# Reading substitutions in a minibinder against a bacterial oxidoreductase

The starting design is an 89-residue minibinder that lays the face of a β-sheet across strands and loops of its target, a bacterial oxidoreductase. All structures and binding outcomes here are computed rather than measured.

Target sequence: MRKNIPEPMSPNPFCIQRVQKETHDTFTIDLKPVNGTGDVSFAAGQLNMLYVFGVGEAPISLSGDPINPHLYKHTVREVGIVTKAMRKLKQGEVLGVRGPFGSHWPVERRQ

Starting design: DIEKEVIKLAEKVFKKYFNAPLSLKEAVLFDNGKHNVVKLNSNGDTEIDAAASRKGDKITDVLFRIRYKNKTKYLWIRFSDDKPEAEVF

This is the structural model for those sequences.
């Protein structure tokens, strides 16, 4: 049994590529590594710890297609202090990312 | 004292990039190796926030956000064999 949880590590800086309002209390944020090649990996059902400078960090589920490994995409509900501060961030700003963590979701195959 | 090391590093970073003095009031350390440091310059122009990671009593890296007079800089300092490597963005 193998998890996609990396070794203990420090938060990595990620640059916000896009912040998109979805509903009155939900937004999607796209993240790329500041100094990496831009490729990231995750599995369905995993989450990242997203650190907002001066506010804190929160566990946020990864969304999007794990087969397309160009960026992290998180769809976030504004329910707490950290997520509300995260909503106010803009393209070009940086946040810290630790992860991904968590277990894989059950996935039904069509094959 | 990891808290005092992070404060001293923040003061060095601010002086280097903005060439202005900084007086820090407090830092908060969490046991999970992550720390939020919220500081104000005595005149209110400066915000420095940091997350630090550690191994034992040694800091392994610090990620800074420095805001001064509508300018923002990010600095990632990583320590390898006690030699810092810095990246500004």
């Amino acid at each position: 049994m193998r998890k996609n949880i990396p070794e203990p590590m420090s938060p990595n800086p990620f640059c916000i590529q896009r912040v998109q309002k979805e509903t009155h209390d939900t937004f999607t944020i796209d993240l790329k590594p500041v100094n990496g090649t831009g490729d990231v990996s995750f599995a369905a059902g995993q989450l990242n710890m997203l650190y907002v400078f001066g506010v804190g960090e929160a566990p946020i589920s990864l969304s999007g297609d794990p087969i397309n490994p160009h960026l992290y995409k998180h769809t976030v509900r504004e329910v707490g202090i950290v997520t509300k501060a995260m909503r106010k961030l803009k393209q070009g700003e940086v946040l810290g990312v630790r992860g991904p963590f968590g277990s894989h979701w059950p996935v039904e195959r069509r094959q | 004292d990891i808290e005092k090391e992070v404060i001293k590093l923040a003061e060095k970073v601010f002086k280097k990039y903005f060439n202005a003095p900084l007086s820090l009031k407090e830092a908060v350390l969490f046991d999970n190796g992550k720390h939020n440091v919220v500081k104000l310059n005595s005149n209110g122009d400066t915000e420095i926030d940091a997350a630090a990671s550690r191994k034992g009593d040694k800091i392994t890296d610090v990620l800074f956000r420095i805001r001064y007079k509508n300018k923002t800089k990010y600095l990632w300092i990583r320590f390898s064999d006690d030699k810092p490597e810095a990246e500004v963005f």

Residues belong to the binder unless labelled as the target's. On strand 3, A50 makes a backbone hydrogen bond to target Y51, A51 rests against that tyrosine, and D49 meets target F53 and G54. L63, R65 and Y74 also gather around target F53, while W76 and F89 flank target P13. Polar links join D61 to target S10, R67 to target E93, and E87 to target N35.

Each variant is made from, and compared with, the best design so far, called the parent.

## K34Q, N36L, D61L and R65V

Q: How does binding shift, if at all, with K34Q, N36L, D61L and R65V?

A: It is predicted to shift sharply downward, so the parent stays. The variant cannot be placed reliably on the target. Loop residues K34 and N36 only graze the target in the parent, so the likelier causes lie on strand 4: D61's hydrogen bond to target S10 is removed, and valine may be too short to replace R65 against target F53.

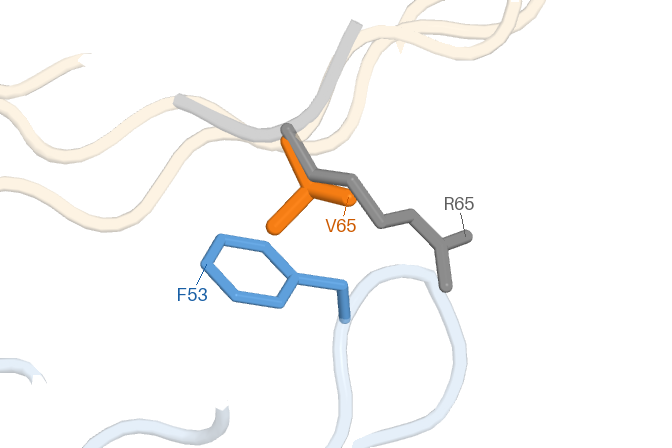
R65V near target F53, with the variant laid onto the parent's pose; the old side chain is gray, the new one orange and target residues blue. The close-ups each come from a single predicted structure, whose polar contacts are dashed; the text goes by what most predictions agree on, which may be fewer bonds.

## H35Q and D61V

Q: Is the effect of H35Q with D61V on affinity enhancing, neutral or detrimental?

A: Enhancing, by prediction, and both are carried forward. V61 gives up the aspartate's hydrogen bond but lies against target S10 and P11, while S53 now hydrogen-bonds to that serine. A compact nonpolar side chain plausibly suits the proline ring. Loop position 35 makes no lasting contact in either form, though its contribution cannot be separated.

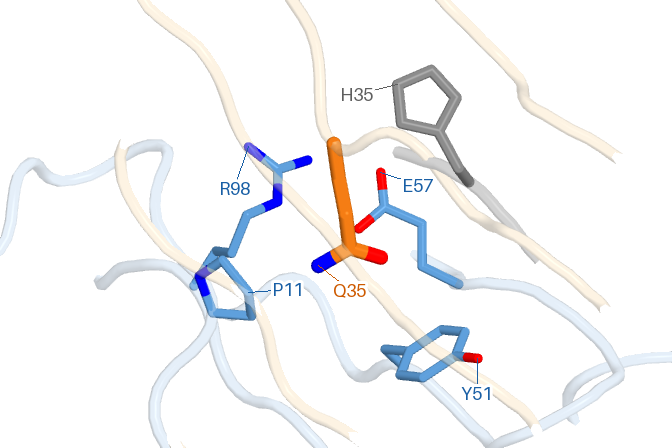
H35Q with target P11, Y51, E57 and R98, the old binder laid onto the new pose.

## A50Q, K55V and F89N

Q: What do A50Q, K55V and F89N do to complex formation?

A: It is predicted to be strongly disfavoured, and none is kept. No dependable pose emerges. In the parent, F89 on strand 6 covers target P13, V34 and V94, a nonpolar patch that a small, polar asparagine probably serves poorly. Glutamine might also crowd the backbone pairing at position 50, whereas K55 has no regular contact to lose.

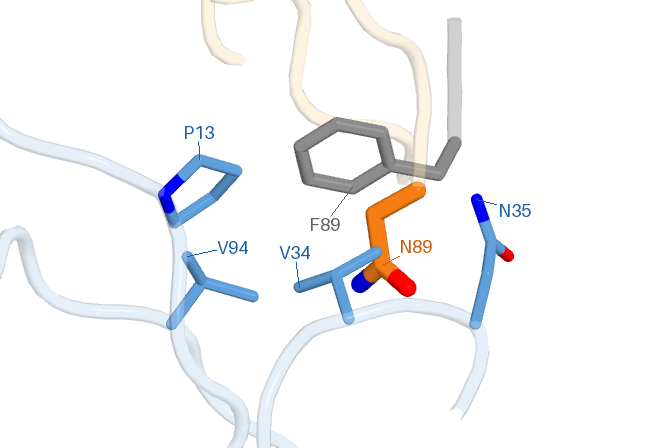
F89N with target P13, V34, N35 and V94.

## A51L, V61S and S80I

Q: Are A51L, V61S and S80I together a gain-of-affinity change?

A: No, predicted affinity is about the same, and the parent stays. L51 meets target P11 and Y51, just as alanine does. S61 only brushes target S10, but S53 settles against that residue, and position 80 stays out of the interface. The substitutions may each be tolerated, or their effects may cancel.

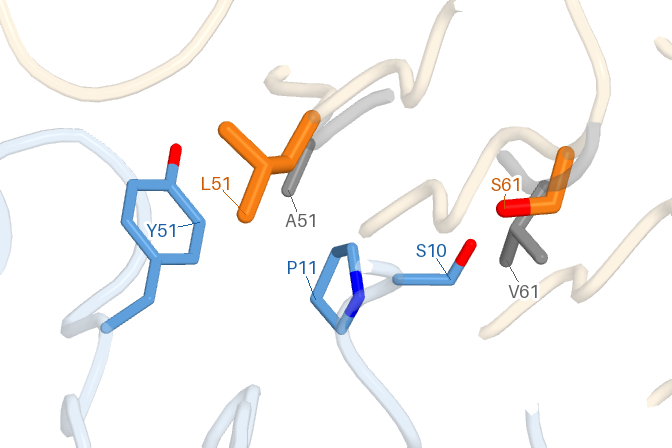
A51L and V61S with target S10, P11 and Y51.

## V37T and R65V

Q: Would V37T with R65V be considered an affinity-maturing change?

A: No, it severely erodes predicted affinity and is discarded. The variant's placement is uncertain. V37 on strand 2 only skims target Y51, and threonine is similar in size. Suspicion therefore falls again on R65V, since arginine's long side chain can lie along the ring of target F53, although neither variant tests it alone.

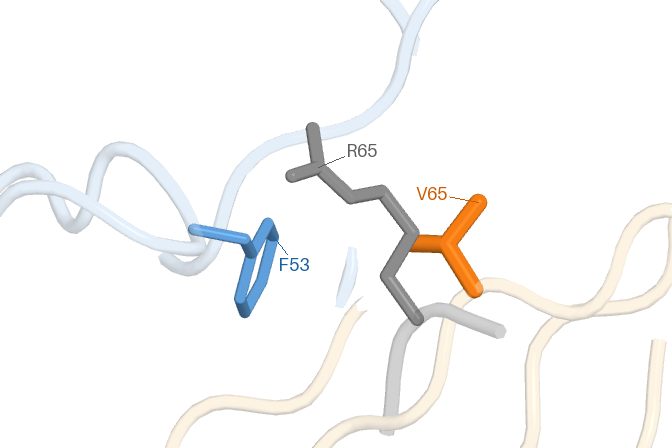
R65V beside target F53.

## L9I, A50G and W76Q

Q: Which way does binding shift, if at all, with L9I, A50G and W76Q?

A: It is predicted to shift upward, and this variant becomes the parent. On strand 5, Q76 trades tryptophan's packing for hydrogen bonds to target N12 and the backbone of target P11. G50 keeps the backbone bond to target Y51, and I9 in helix 1 is outside the interface.

Elsewhere, N36 gains a backbone hydrogen bond to target R98 and D49 bonds to target Y51, while the links from S53 to target S10 and from R67 to target E93 lapse. With so much rearranged, no single substitution earns the credit.

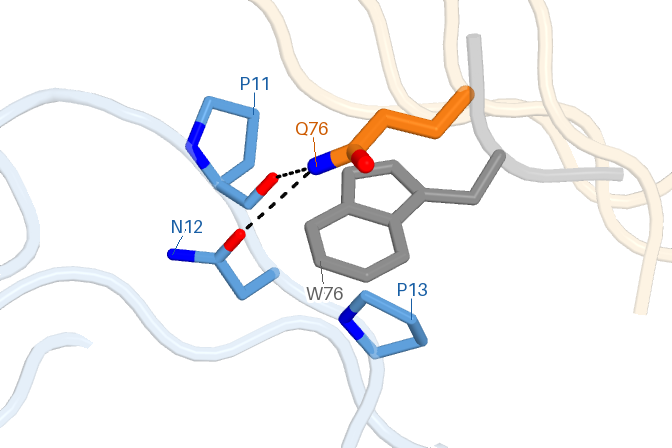
W76Q with target P11, N12 and P13.

## D49A, A51I, L63H and Y74V

Q: How would you classify D49A, A51I, L63H and Y74V: enhancing, neutral or detrimental?

A: Highly detrimental to modelled affinity, so the parent stays. No reliable arrangement is found. The parent's L63 spans target P11, N12, P13 and F53, and Y74 covers target F53 and V94. A polar histidine and a short valine probably undo this largely nonpolar packing. D49's hydrogen bonds also go, and I51 adds bulk.

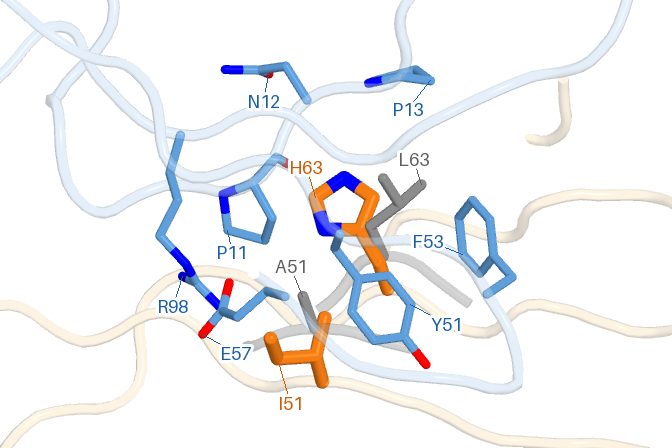
L63H and A51I laid onto the parent's pose, with target residues including P11, P13, Y51 and F53.

## Y17E

Q: What outcome do you predict for complex formation with Y17E?

A: It is predicted to be disfavoured, and Y17 stays. Neither residue at this helix 1 position holds a target contact, so the contacts do not explain the result. Tyrosine may help support the binder's own fold.

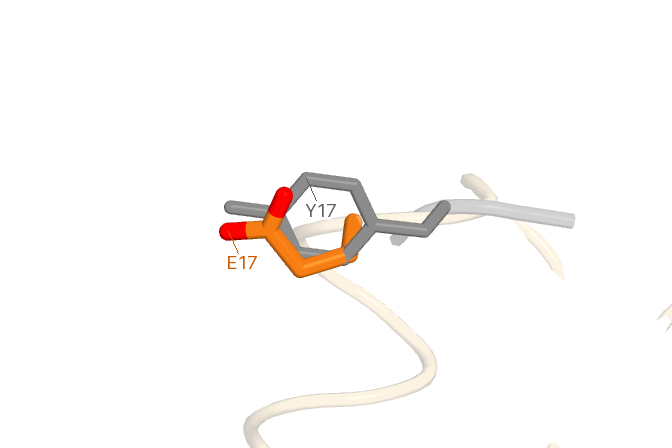
Y17E, with no target residue close enough to draw.

## A51S and L63Y

Q: Do A51S and L63Y bring a gain of affinity?

A: No, they greatly reduce predicted affinity and are dropped. The variant has no trustworthy pose. Tyrosine may be too large for leucine's place between target P13 and F53, and serine puts a hydroxyl where alanine meets the rings of target P11 and Y51. Either could be responsible.

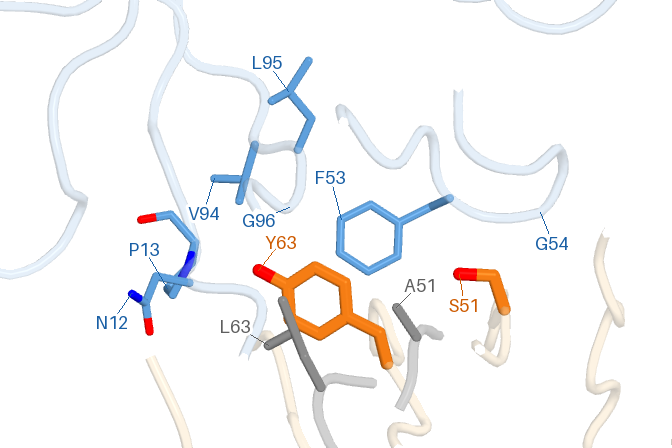
L63Y and A51S with target residues including N12, P13, F53 and V94.

## F30K, V37F, Q76W and R78K

Q: Would F30K, V37F, Q76W and R78K count as affinity-maturing?

A: Yes, computed affinity improves, and all four pass into the parent. Where valine hardly reaches target Y51, F37 lies against target Y51, G56 and E57. The restored W76 covers target N12 and P13 while keeping a hydrogen bond to the backbone of target P11, combining packing with a bond that glutamine offered. S53 regains its bond to target S10, although D49 loses its contacts with target Y51 and F53.

Positions 30 and 78 make no sustained contact, so the two aromatics are the likeliest contributors, though neither is isolated.

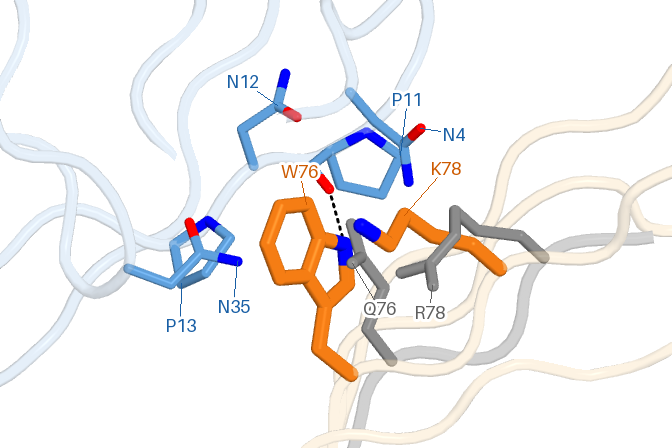
Q76W and R78K with target N4, P11, N12, P13 and N35.

## A10V

Q: Can you tell how binding shifts, if at all, with A10V?

A: It is predicted to shift upward, and V10 is kept. Neither side chain engages the target from helix 1, so the contacts offer no explanation. Valine might fill space within the binder more snugly.

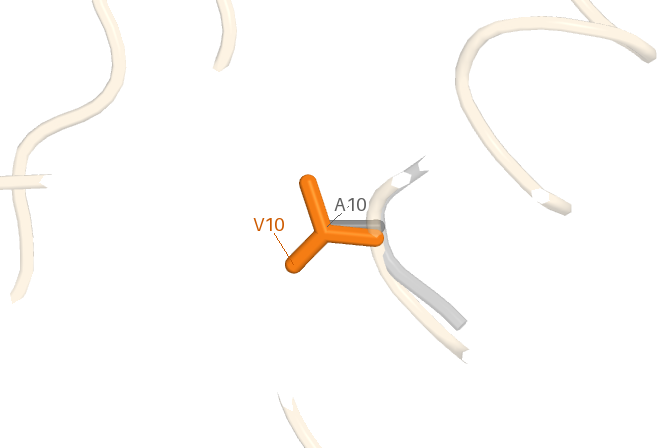
A10V, with no target residue near enough to show.

## L63V

Q: Is L63V enhancing, neutral or detrimental for affinity?

A: Detrimental, by prediction, so L63 stays. Valine keeps target F53 and meets target Y51 but loses target P11 and P13. The binder shifts: W76 gains contacts and R67 recovers its salt bridge, while F37, A51 and S53 each lose an interaction. This lone substitution suggests that leucine's length matters for bridging the target's prolines and phenylalanine.

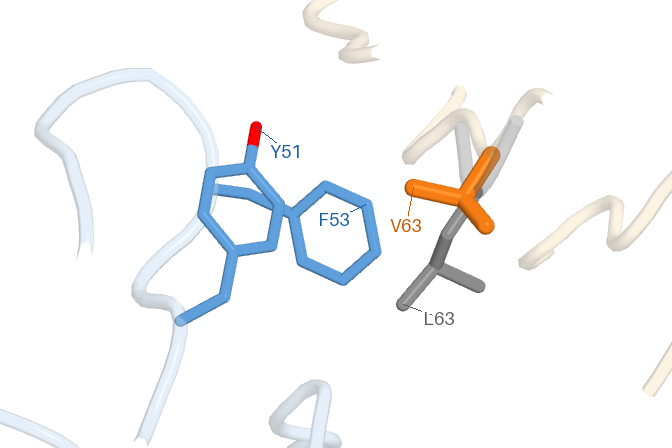
L63V with target Y51 and F53, the old binder laid onto the new pose.

## A51L, T60H and S80I

Q: How does complex formation respond to A51L, T60H and S80I?

A: It is predicted to be essentially unaffected, and the parent stays. L51 adds contact with target R98, H60 grazes target E7 and S10, and I80 remains unengaged. Position 51 again seems to have room for leucine without an evident benefit.

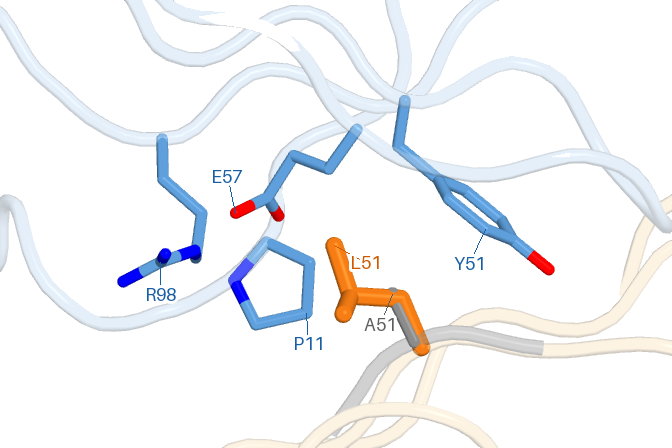
A51L with target P11, Y51, E57 and R98.

## R65L and Y74R

Q: Is R65L with Y74R a gain-of-affinity pair?

A: No, predicted affinity falls steeply, and neither is kept. The complex cannot be modelled with confidence. Both original residues lie against target F53, and Y74 also covers target V94. Shortening one while swapping the other's ring for a charge probably dismantles that packing.

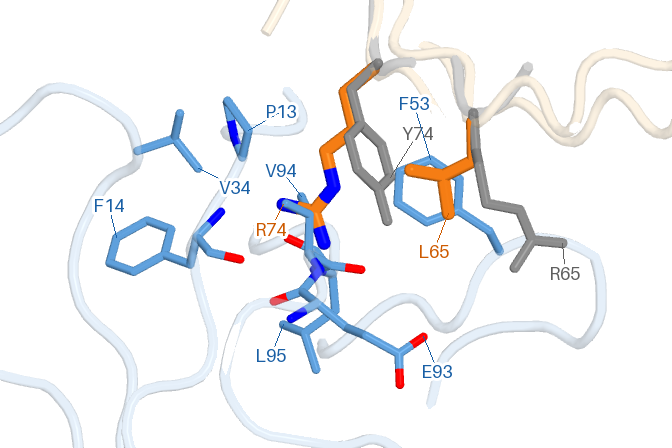
Y74R and R65L laid onto the parent's pose, with target residues including P13, F53, E93 and V94.

## A52V, K55R, V61L and F89Q

Q: Do A52V, K55R, V61L and F89Q mature affinity?

A: No, they heavily erode computed affinity, so the parent stays. The pose moves, and position 52 loses its backbone bond to target R98. R55, L61 and Q89 make only glancing contacts, and W76 loses its bond to target P11. This second poor result with an amide at position 89 suggests that target P13 and V34 prefer phenylalanine, though the other substitutions may share the blame.

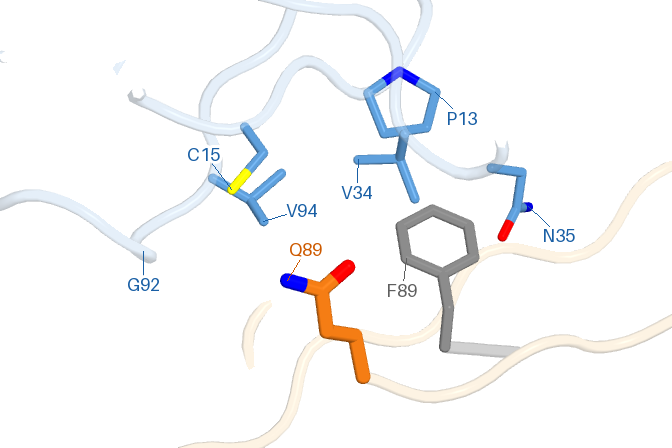
F89Q with target residues including P13, C15, V34 and V94.

## N19G

Q: Does binding shift with N19G, and if so, how?

A: It shows no appreciable predicted shift, and N19 stays. This loop position has no persistent target contact in either form and apparently tolerates glycine's flexibility.

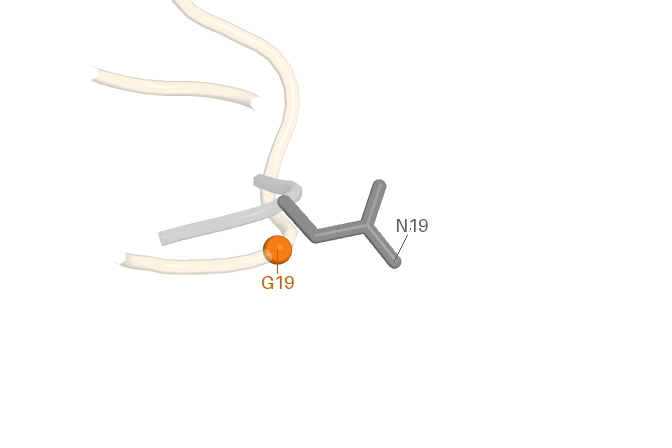
N19G, with no target residue within drawing range.

## D49G, G50Y, R65L and Y74I

Q: Would you class D49G, G50Y, R65L and Y74I as enhancing, neutral or detrimental?

A: Strongly detrimental to predicted affinity, and none is adopted. The binder finds no convincing placement. R65 and Y74 are again replaced together, probably weakening the packing around target F53. Glycine also removes the side chain that meets target G54, and tyrosine at position 50 may obstruct the backbone pairing with target Y51.

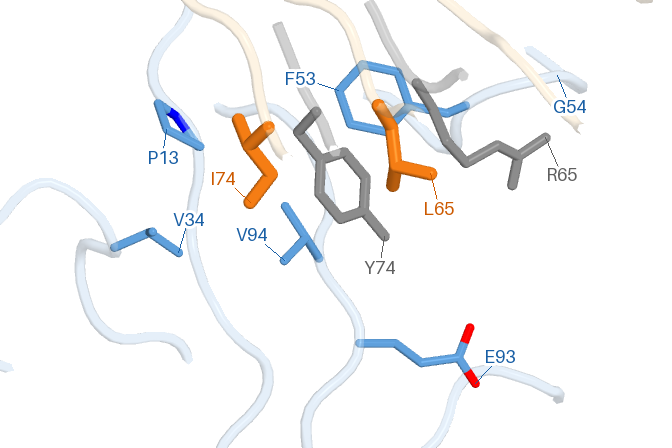
Y74I and R65L with target residues including P13, F53, G54 and V94.

## The resulting design and what the target wants

The best design overall is: DIEKEVIKIVEKVFKKYFNAPLSLKEAVLKDNGKQNFVKLNSNGDTEIDGAASRKGDKITVVLFRIRYKNKTKYLWIKFSDDKPEAEVF

It carries L9I, A10V, F30K, H35Q, V37F, A50G, D61V and R78K. Its predicted binding is far better than the starting design's, and its interface is modelled with confidence, although D31 sits near the like charge of target E57.

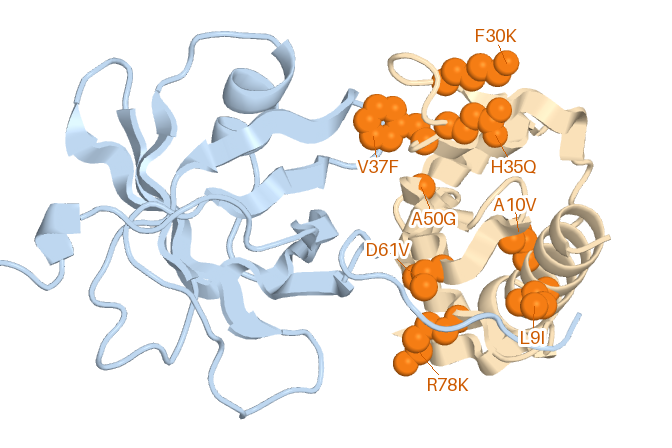
The whole final complex, with the target pale blue, the binder pale orange and side chains that differ from the start as orange spheres.

The predictions favour a sheet anchored by backbone hydrogen bonds, from G50 to target Y51 and from N36 and A52 to target R98. Around target F53 they favour leucine at 63, a long arginine at 65 and tyrosine at 74. Aromatic rings serve the flanks, with F37 on target Y51 and F89 on target P13 and V34. Position 76 does well with a side chain that can donate a hydrogen bond to the backbone of target P11, and tryptophan adds packing too. Small uncharged residues, such as S53 and V61, suit the area around target S10, and position 51 accepts alanine or leucine.

The predictions argue against shortening L63 and, less directly, against polar or bulky rings there, amides at 89, and shorter aliphatic residues at 65 or 74, all of which appear only in combinations. They also favour V10 and Y17 in the helix, even though neither holds a contact with the target.